Interviewer: The target is a sulfurtransferase TusA family protein: MGEAGEGHGITHRLDVLGFNCPVPVAKTREALEELANGNVLEVLADDPETLQDMPLLIGRGPHALLEVNKEEGEIRFVIEVKA

The starting antibody Fv, numbered sequentially along each chain, is: VH: EVQLQQSGAELVRPGASVKLSCTASGFSINDHKLHWVKQRPEQGLEWIGRILVGKGKAEYDPSFQGKATITADTSSNTAYLELSSLTSEDTAVYYCTRASTLTSSAMAYWGQGTSVTVSS VL: DIQMTQSPASLSASVGETVTITCRASGNIKDYTAWYQQKQGKSPQLLVYNANQLLDGVPSRFSGSGSGTQYSLKINSLQPEDFGSYYCQHVRSRSGHTFGGGTKLEVK

Structure prediction before any mutation:
């Protein structure tokens, strides 16, 4: 059941479908700088390079990557903001 | 400040074509999707389509395939909507719109609209 | 292919009343819902995104709610400037966007 893995209390959503590297990572970084501690950001992408680049971006910083799902050509990242 | 400035009103004859413009300021159109929305007199809103400018890729609602063509010119930071084979059903106000980064594809910014009147 | 059924199509109310407008989606849209206000002769303006998030600058008397297939916009204590048309929209980046049919809110 996807509810437990998808029930993270999403507060904000970022649409980067159709964009290729480096835009998805750049927009994600910009968004994370605007969000507050405890916000939960969902990022929707379809560039397969994000499967490598997004975890690397998040892993270098304070934020937590809660979920990565790939379904029907969409890649969904759930990130908890830790400021 | 993000602004979308649209071209002026058009009075055109049936069967002709018209090309509307939407010039962005405060952002680069290469970094965002731009949408077009139609509103006939006293009617609701209809989504026409969108363009991902950096890719030159446009997508349309099926009811606008063959009617609408969305393009962009990055050097002038301007998106365009071309309407072909005009009929009275094309008489409407046309809006260009853009989402904000954090509004989940919701259309946070709207141009002022361009009125197109198709009459004989 | 998601349809948005908005109700009511028109609504008469007095200043100070509380009104609710609803949208029902033909399938689960996971809070990908926005609400817009359009005053006579003006461009639409975003009020609510992500089903329940108020855009900065929108008065707190507006609120969005709902989940799954059913979503609502509530306006507490109507003000004269609130009369006009309201639209819900299903927003999805990969697929097309769909507006509800609209609700005209008129002074009683």
């Amino acid at each position: 059941m996807g509810e437990a893995g998808e029930g993270h209390g999403i507060t904000h959503r970022l649409d980067v479908l159709g964009f290729n590297c480096p835009v998805p990572v750049a927009k994600t970084r910009e968004a994370l700088e605007e969000l507050a501690n405890g916000n939960v950001l969902e990022v929707l992408a379809d560039d397969p390079e994000t499967l490598q680049d997004m975890p690397l971006l998040i892993g270098r910083g304070p934020h937590a990557l809660l979920e990565v799902n790939k379904e029907e050509g969409e890649i969904r990242f759930v990130i908890e903001v830790k400021a | 400040e993000v602004q979308l400035q649209q071209s002026g009103a058009e009075l055109v004859r049936p069967g002709a074509s018209v090309k509307l413009s939407c010039t962005a300021s405060g952002f680069s159109i290469n970094d965002h999707k731009l949408h077009w929305v139609k509103q006939r007199p006293e009617q609701g809103l209809e989504w026409i389509g969108r363009i991902l400018v950096g890719k030159g890729k446009a997508e349309y609602d099926p009811s606008f395939q063959g009617k609408a063509t969305i393009t962009a010119d990055t050097s002038s930071n301007t998106a365009y909507l071309e309407l072909s084979s005009l009929t009275s059903e094309d008489t409407a106000v046309y809006y260009c719109t853009r989402a904000s980064t954090l509004t989940s594809s919701a259309m946070a910014y709207w141009g002022q609209g361009t009125s197109v009147t198709v009459s004989s | 292919d998601i349809q948005m059924t908005q109700s009511p199509a028109s609504l008469s109310a007095s200043v100070g009343e509380t009104v609710t407008i609803t949208c029902r989606a033909s399938g689960n849209i996971k809070d990908y819902t926005a609400w817009y206000q359009q005053k006579q002769g003006k461009s639409p303006q975003l009020l609510v995104y992500n089903a329940n998030q108020l855009l900065d600058g929108v008065p707190s008397r507006f609120s969005g709610s709902g989940s799954g297939t059913q979503y609502s916009l509530k306006i507490n204590s109507l003000q004269p400037e609130d009369f006009g048309s309201y639209y819900c929209q299903h927003v999805r980046s990969r697929s097309g966007h769909t507006f509800g049919g609209g609700t005209k809110l008129e002074v009683k």

Designer: Every structure and outcome here is a computed prediction, not a laboratory measurement.

Interviewer: Do VH H32→Y, VH K33→R and VL K30→N impair binding?

Designer: Yes, predicted binding is impaired. VH K33 starts with a salt bridge to target D15, a hydrogen bond to the L17 backbone and packing against F19. Arginine keeps the charge but may fit poorly, though this mutant has no reliable pose to check.

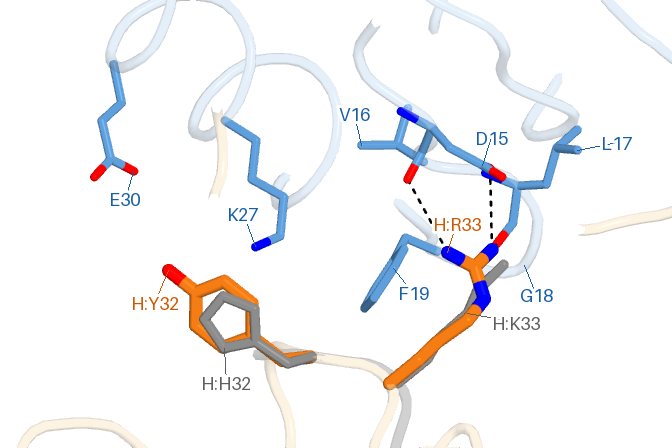
VH K33→R and H32→Y near target D15, F19 and K27, with old side chains gray, new ones orange and target residues blue. Dashes in these pictures mark polar contacts in a single prediction; only those that persist from model to model count as bonds in the text.

Interviewer: Are VH L52→N, VL Y49→Q and VL N50→Q bad news for binding?

Designer: Yes, modelled binding suffers badly. VH L52 rests against target G18 and F19, a surface that polar asparagine probably suits less well. VL N50 hydrogen-bonds to target R13, and the longer glutamine may misplace that bond. The mutant's placement is uncertain.

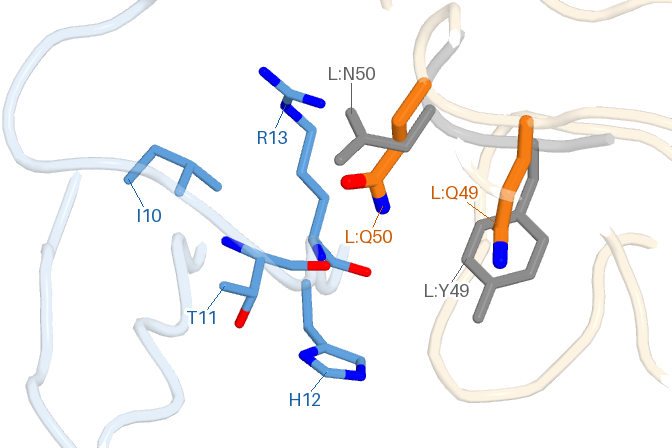
VL N50→Q and Y49→Q beside target I10, T11, H12 and R13.

Interviewer: Say what VH L52→G, VL D31→Q and VL S93→G do to the interaction.

Designer: They loosen it greatly in the prediction, leaving no dependable pose. The glycines remove both the leucine's packing surface and the VL S93 hydroxyl, where the serine hydrogen-bonds to target D15. They may also make the loops floppier.

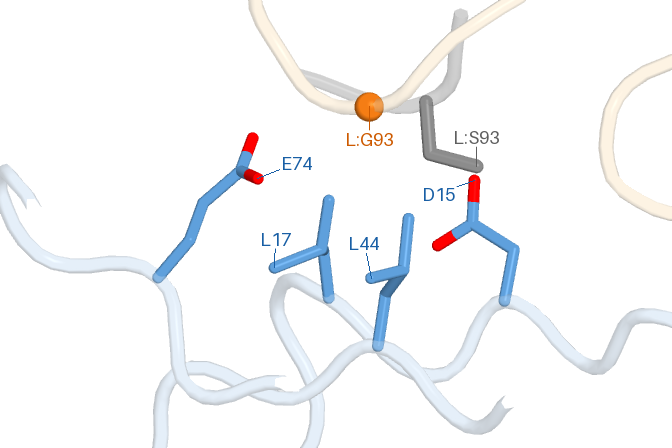
VL S93→G near target D15 and L17.

Interviewer: Would one anticipate weaker binding with VH K33→E, VH L102→Q and VL Q53→I?

Designer: Yes, much weaker binding is expected. Glutamate puts a negative charge where lysine pairs with target D15, so repulsion is plausible. Glutamine also replaces a leucine lying against target H12. Without a settled pose, both explanations remain inferences.

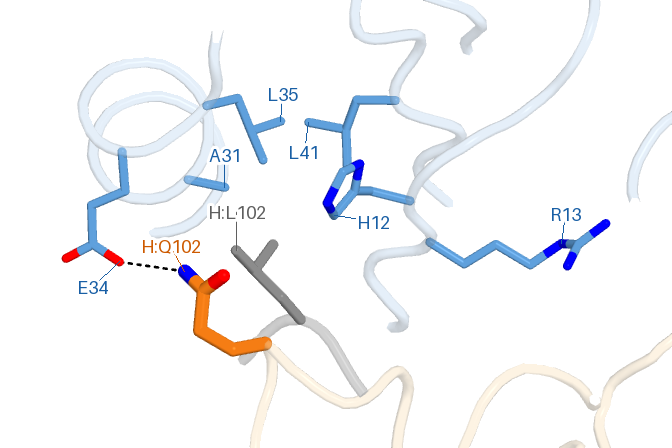
VH L102→Q among target H12, A31, E34 and L35.

Interviewer: Is binding lower or higher after VH L52→I, VL D31→P and VL Y32→D?

Designer: Neither; it is predicted to be essentially the same. Isoleucine preserves the packing against target G18 and F19. VL D32 still touches target R13 but gives up tyrosine's contacts with E42 and L44. Elsewhere, hydrogen bonds to target R13 disappear while VH T101 settles against target A31, perhaps compensating.

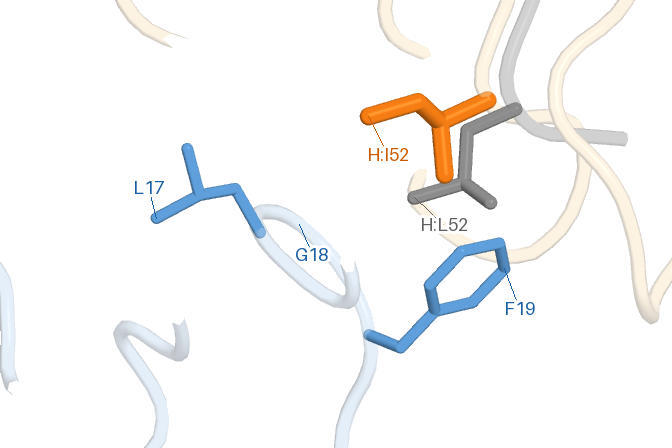
VH L52→I beside target G18 and F19.

Interviewer: Before I order VH K33→G, VL Y32→F and VL S93→A, do they hurt binding?

Designer: Yes, computed binding suffers severely, and no clear pose emerges. Glycine and alanine remove side-chain partners of target D15, while phenylalanine lacks the hydroxyl for bonding to target E42. Since the previous mutant tolerates losing that E42 bond, I suspect the D15 losses more.

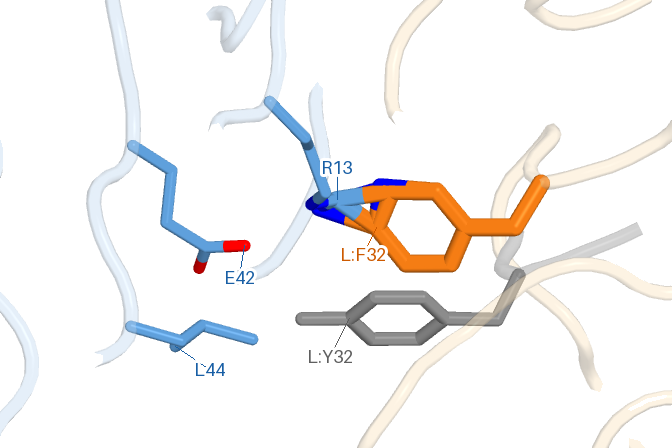
VL Y32→F near target R13, E42 and L44.

Interviewer: Do VH S105→H, VL N50→D and VL R92→K impair binding?

Designer: Yes, predicted binding is heavily impaired. The original residues engage target D15, R13 and E74, respectively. Histidine may crowd the serine's space. Aspartate near R13 sounds attractive, but no trustworthy pose shows whether they pair.

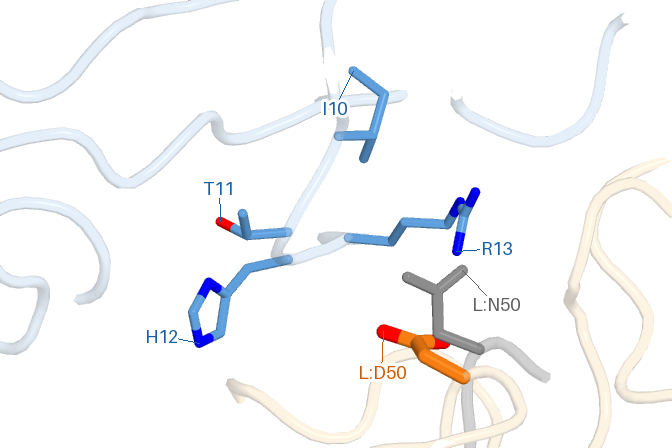
VL N50→D beside target I10, T11, H12 and R13.

Interviewer: Frankly, are VL K30→D, D31→N and Q53→I bad news?

Designer: No, the prediction is neutral. VL position 30 bonds to target R13 through its backbone, and that bond survives the charge reversal. The other swapped positions only graze the target. VL N50 gains a hydrogen bond to the target's I10 backbone, but the start remains the running best.

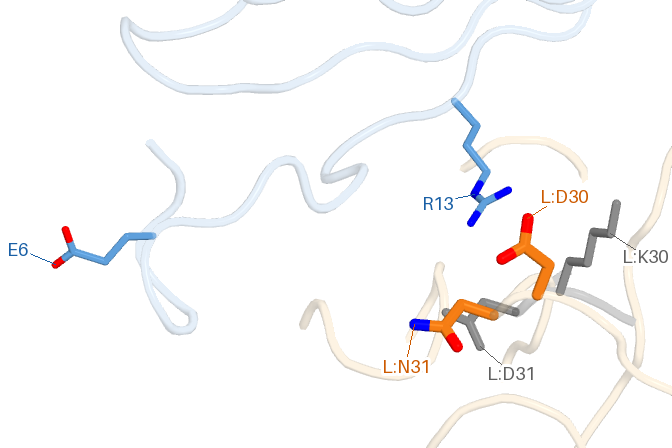
VL K30→D and D31→N near target E6 and R13.

Interviewer: Say what VH S105→D, VL Q53→R and VL S95→T do.

Designer: Nothing notable; the modelled interaction holds. VH D105 trades a hydrogen bond to target D15 for a like-charge encounter, and some bonds to target R13 vanish. VL R53 gains packing and a hydrogen bond at target T11, possibly offsetting this. VL position 95 makes no lasting contact either way.

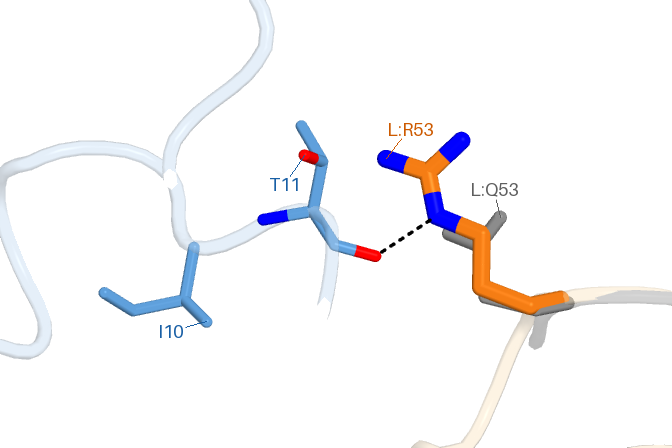
VL Q53→R beside target I10 and T11.

Interviewer: Would one expect VH T103→I, VL N50→S and VL Q53→N to bind less well than the running best?

Designer: Yes, weaker binding is expected, with an unresolved pose. Of the original residues, only VL N50 makes substantial contact, bonding to and leaning on target R13. Serine may be too short for that, though the other swaps could contribute.

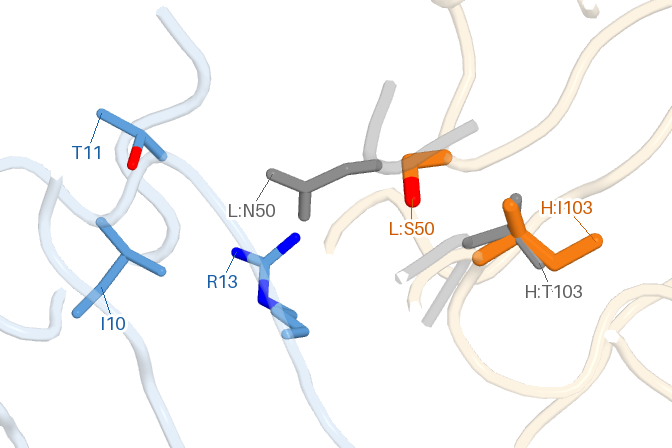
VL N50→S and VH T103→I near target I10, T11 and R13.

Interviewer: Is binding lower or higher after VH K33→L, VH T103→L and VL Y32→F?

Designer: Lower, as predicted, and the mutant cannot be placed reliably. Leucine cannot reproduce lysine's salt bridge to target D15 or its bond to the L17 backbone. That seems a likely cost, although the tyrosine hydroxyl goes too.

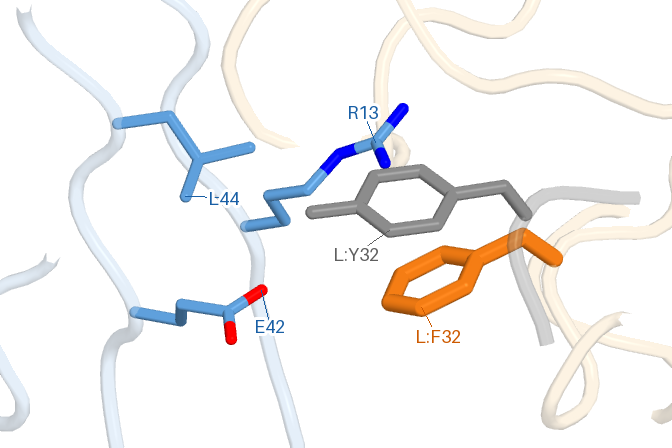
VL Y32→F with target R13, E42 and L44.

Interviewer: Before VH L52→N, VH T101→G and VL K30→N go on the order sheet, do they hurt?

Designer: Yes, predicted binding drops sharply. Asparagine again replaces the hydrophobic contact with target G18 and F19, and glycine removes a threonine that brushes target L14 and A31. Lost packing is plausible, but there is no firm pose to confirm it.

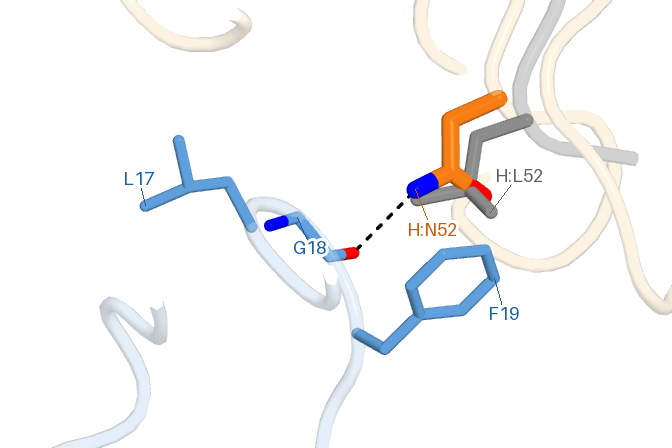
VH L52→N beside target G18 and F19.

Interviewer: Do VH N30→T, VL K30→D and VL Y32→R impair binding?

Designer: No, they greatly improve predicted binding, and this mutant becomes the running best. VL D30 keeps its backbone bond, adds a salt bridge to target R13 and bonds to the G5 backbone. VL R32 replaces tyrosine's hydrogen bond to target E42 with a salt bridge, despite lying against the positive R13. VH position 30 still only skims target F19.

Elsewhere, VH H32, T101 and L102 gain contacts with target K27, A31 and E34, respectively, while VH S105 loses its bond to target D15. Matching the charges of R13 and E42 together may explain the gain, but no swap is isolated.

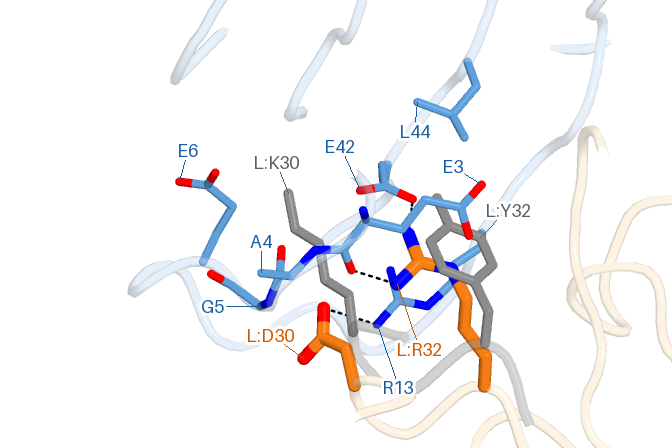
VL Y32→R and K30→D near target G5, R13 and E42.

Interviewer: On that new background, are VL D30→Y, Y49→F and R94→Y bad news?

Designer: Yes, modelled binding suffers greatly, with no convincing pose. The swaps remove the charges that pair with target R13 and E74, along with the hydroxyl of VL Y49, which now hydrogen-bonds to target H12. Any of those losses could matter.

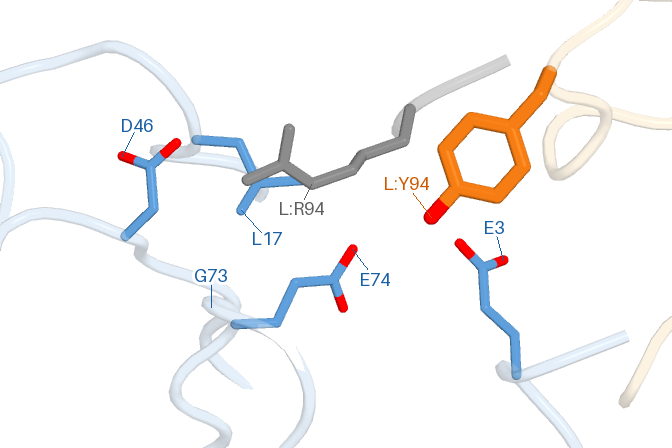
VL R94→Y, laid onto the earlier design's pose, near target L17, D46 and E74.

Interviewer: Say what VH S105→T, VL Q53→N and VL R94→Y do to the interaction.

Designer: They loosen the predicted interaction. VL Y94 lies against target L17, but arginine's salt bridge to E74 is gone, as is VH L102's packing against target A31. VH T105 presses against target D15 and VL N53 bonds to the target's T11 backbone, apparently without making up the difference.

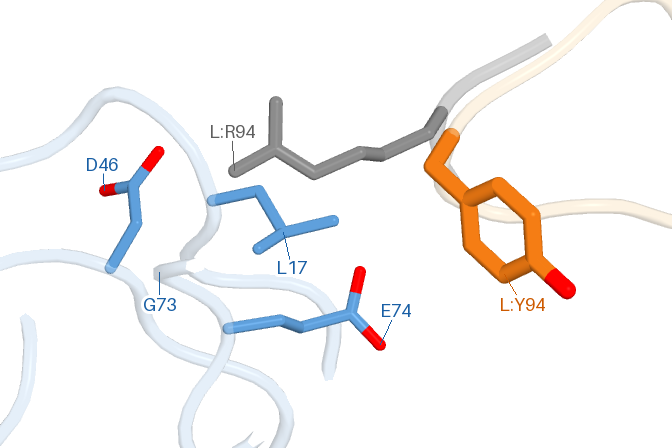
VL R94→Y among target L17, D46, G73 and E74.

Interviewer: Would one anticipate weaker binding with VH H32→V, VH T101→I and VL R92→H?

Designer: No, better binding is predicted, and these swaps are kept. Where VH T101 packs against target A31, isoleucine reaches L14 and K27 as well. That broader nonpolar contact plausibly outweighs losing VH H32's hydrogen bond to target K27, though the swaps arrive together. VL position 92 has no stable contact before or after.

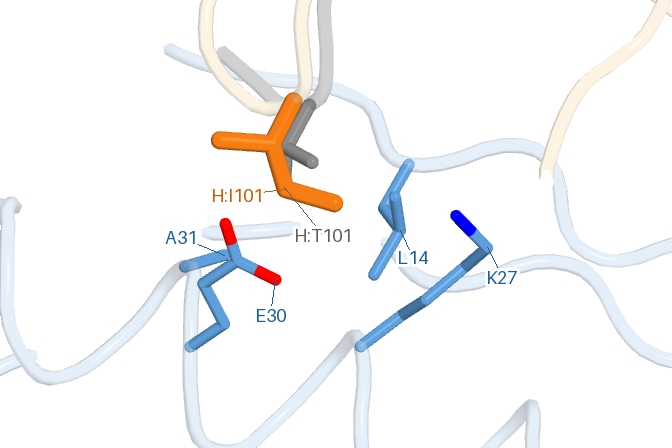
VH T101→I beside target L14, K27 and A31.

Interviewer: Which design is best overall?

Designer: That one, with predicted binding far better than the start. It carries VH N30→T, H32→V and T101→I, plus VL K30→D, Y32→R and R92→H: VH: EVQLQQSGAELVRPGASVKLSCTASGFSITDVKLHWVKQRPEQGLEWIGRILVGKGKAEYDPSFQGKATITADTSSNTAYLELSSLTSEDTAVYYCTRASILTSSAMAYWGQGTSVTVSS VL: DIQMTQSPASLSASVGETVTITCRASGNIDDRTAWYQQKQGKSPQLLVYNANQLLDGVPSRFSGSGSGTQYSLKINSLQPEDFGSYYCQHVHSRSGHTFGGGTKLEVK

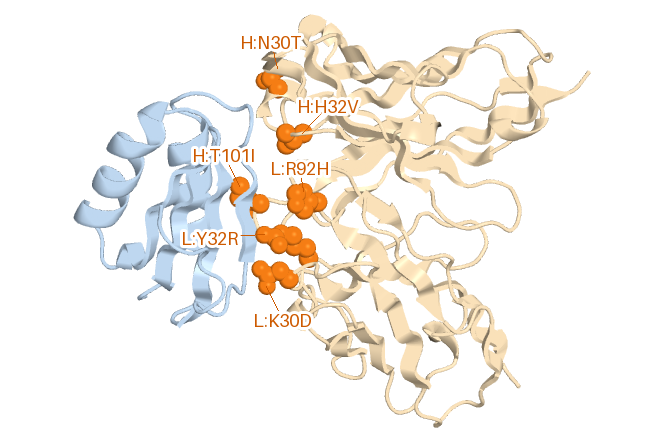
The whole final complex, with the target pale blue, the binder pale orange and side chains that differ from the start as orange spheres.

Interviewer: What does this target want from a binder?

Designer: The predictions favor complementary charges along its strands: lysine at VH 33 for target D15, aspartate at VL 30 for target R13, and arginines at VL 32 and VL 94 for target E42 and E74. VL N50 and VH S104 add hydrogen bonds at target R13, VL Y49 bonds to target H12, and VL S93 sits against target D15.

They also favor aliphatic side chains nearby: leucine or isoleucine at VH 52 against the target's G18 and F19 loop, isoleucine at VH 101 against target L14, K27 and A31, and leucine at VH 102 against target E34 and L35.

They disfavor mutants that replace VH K33 or VL N50, even conservatively, put glycine or asparagine at VH 52, shrink VL S93, or trade VL R94 for tyrosine. Because every mutant combines swaps, each of these preferences is an inference.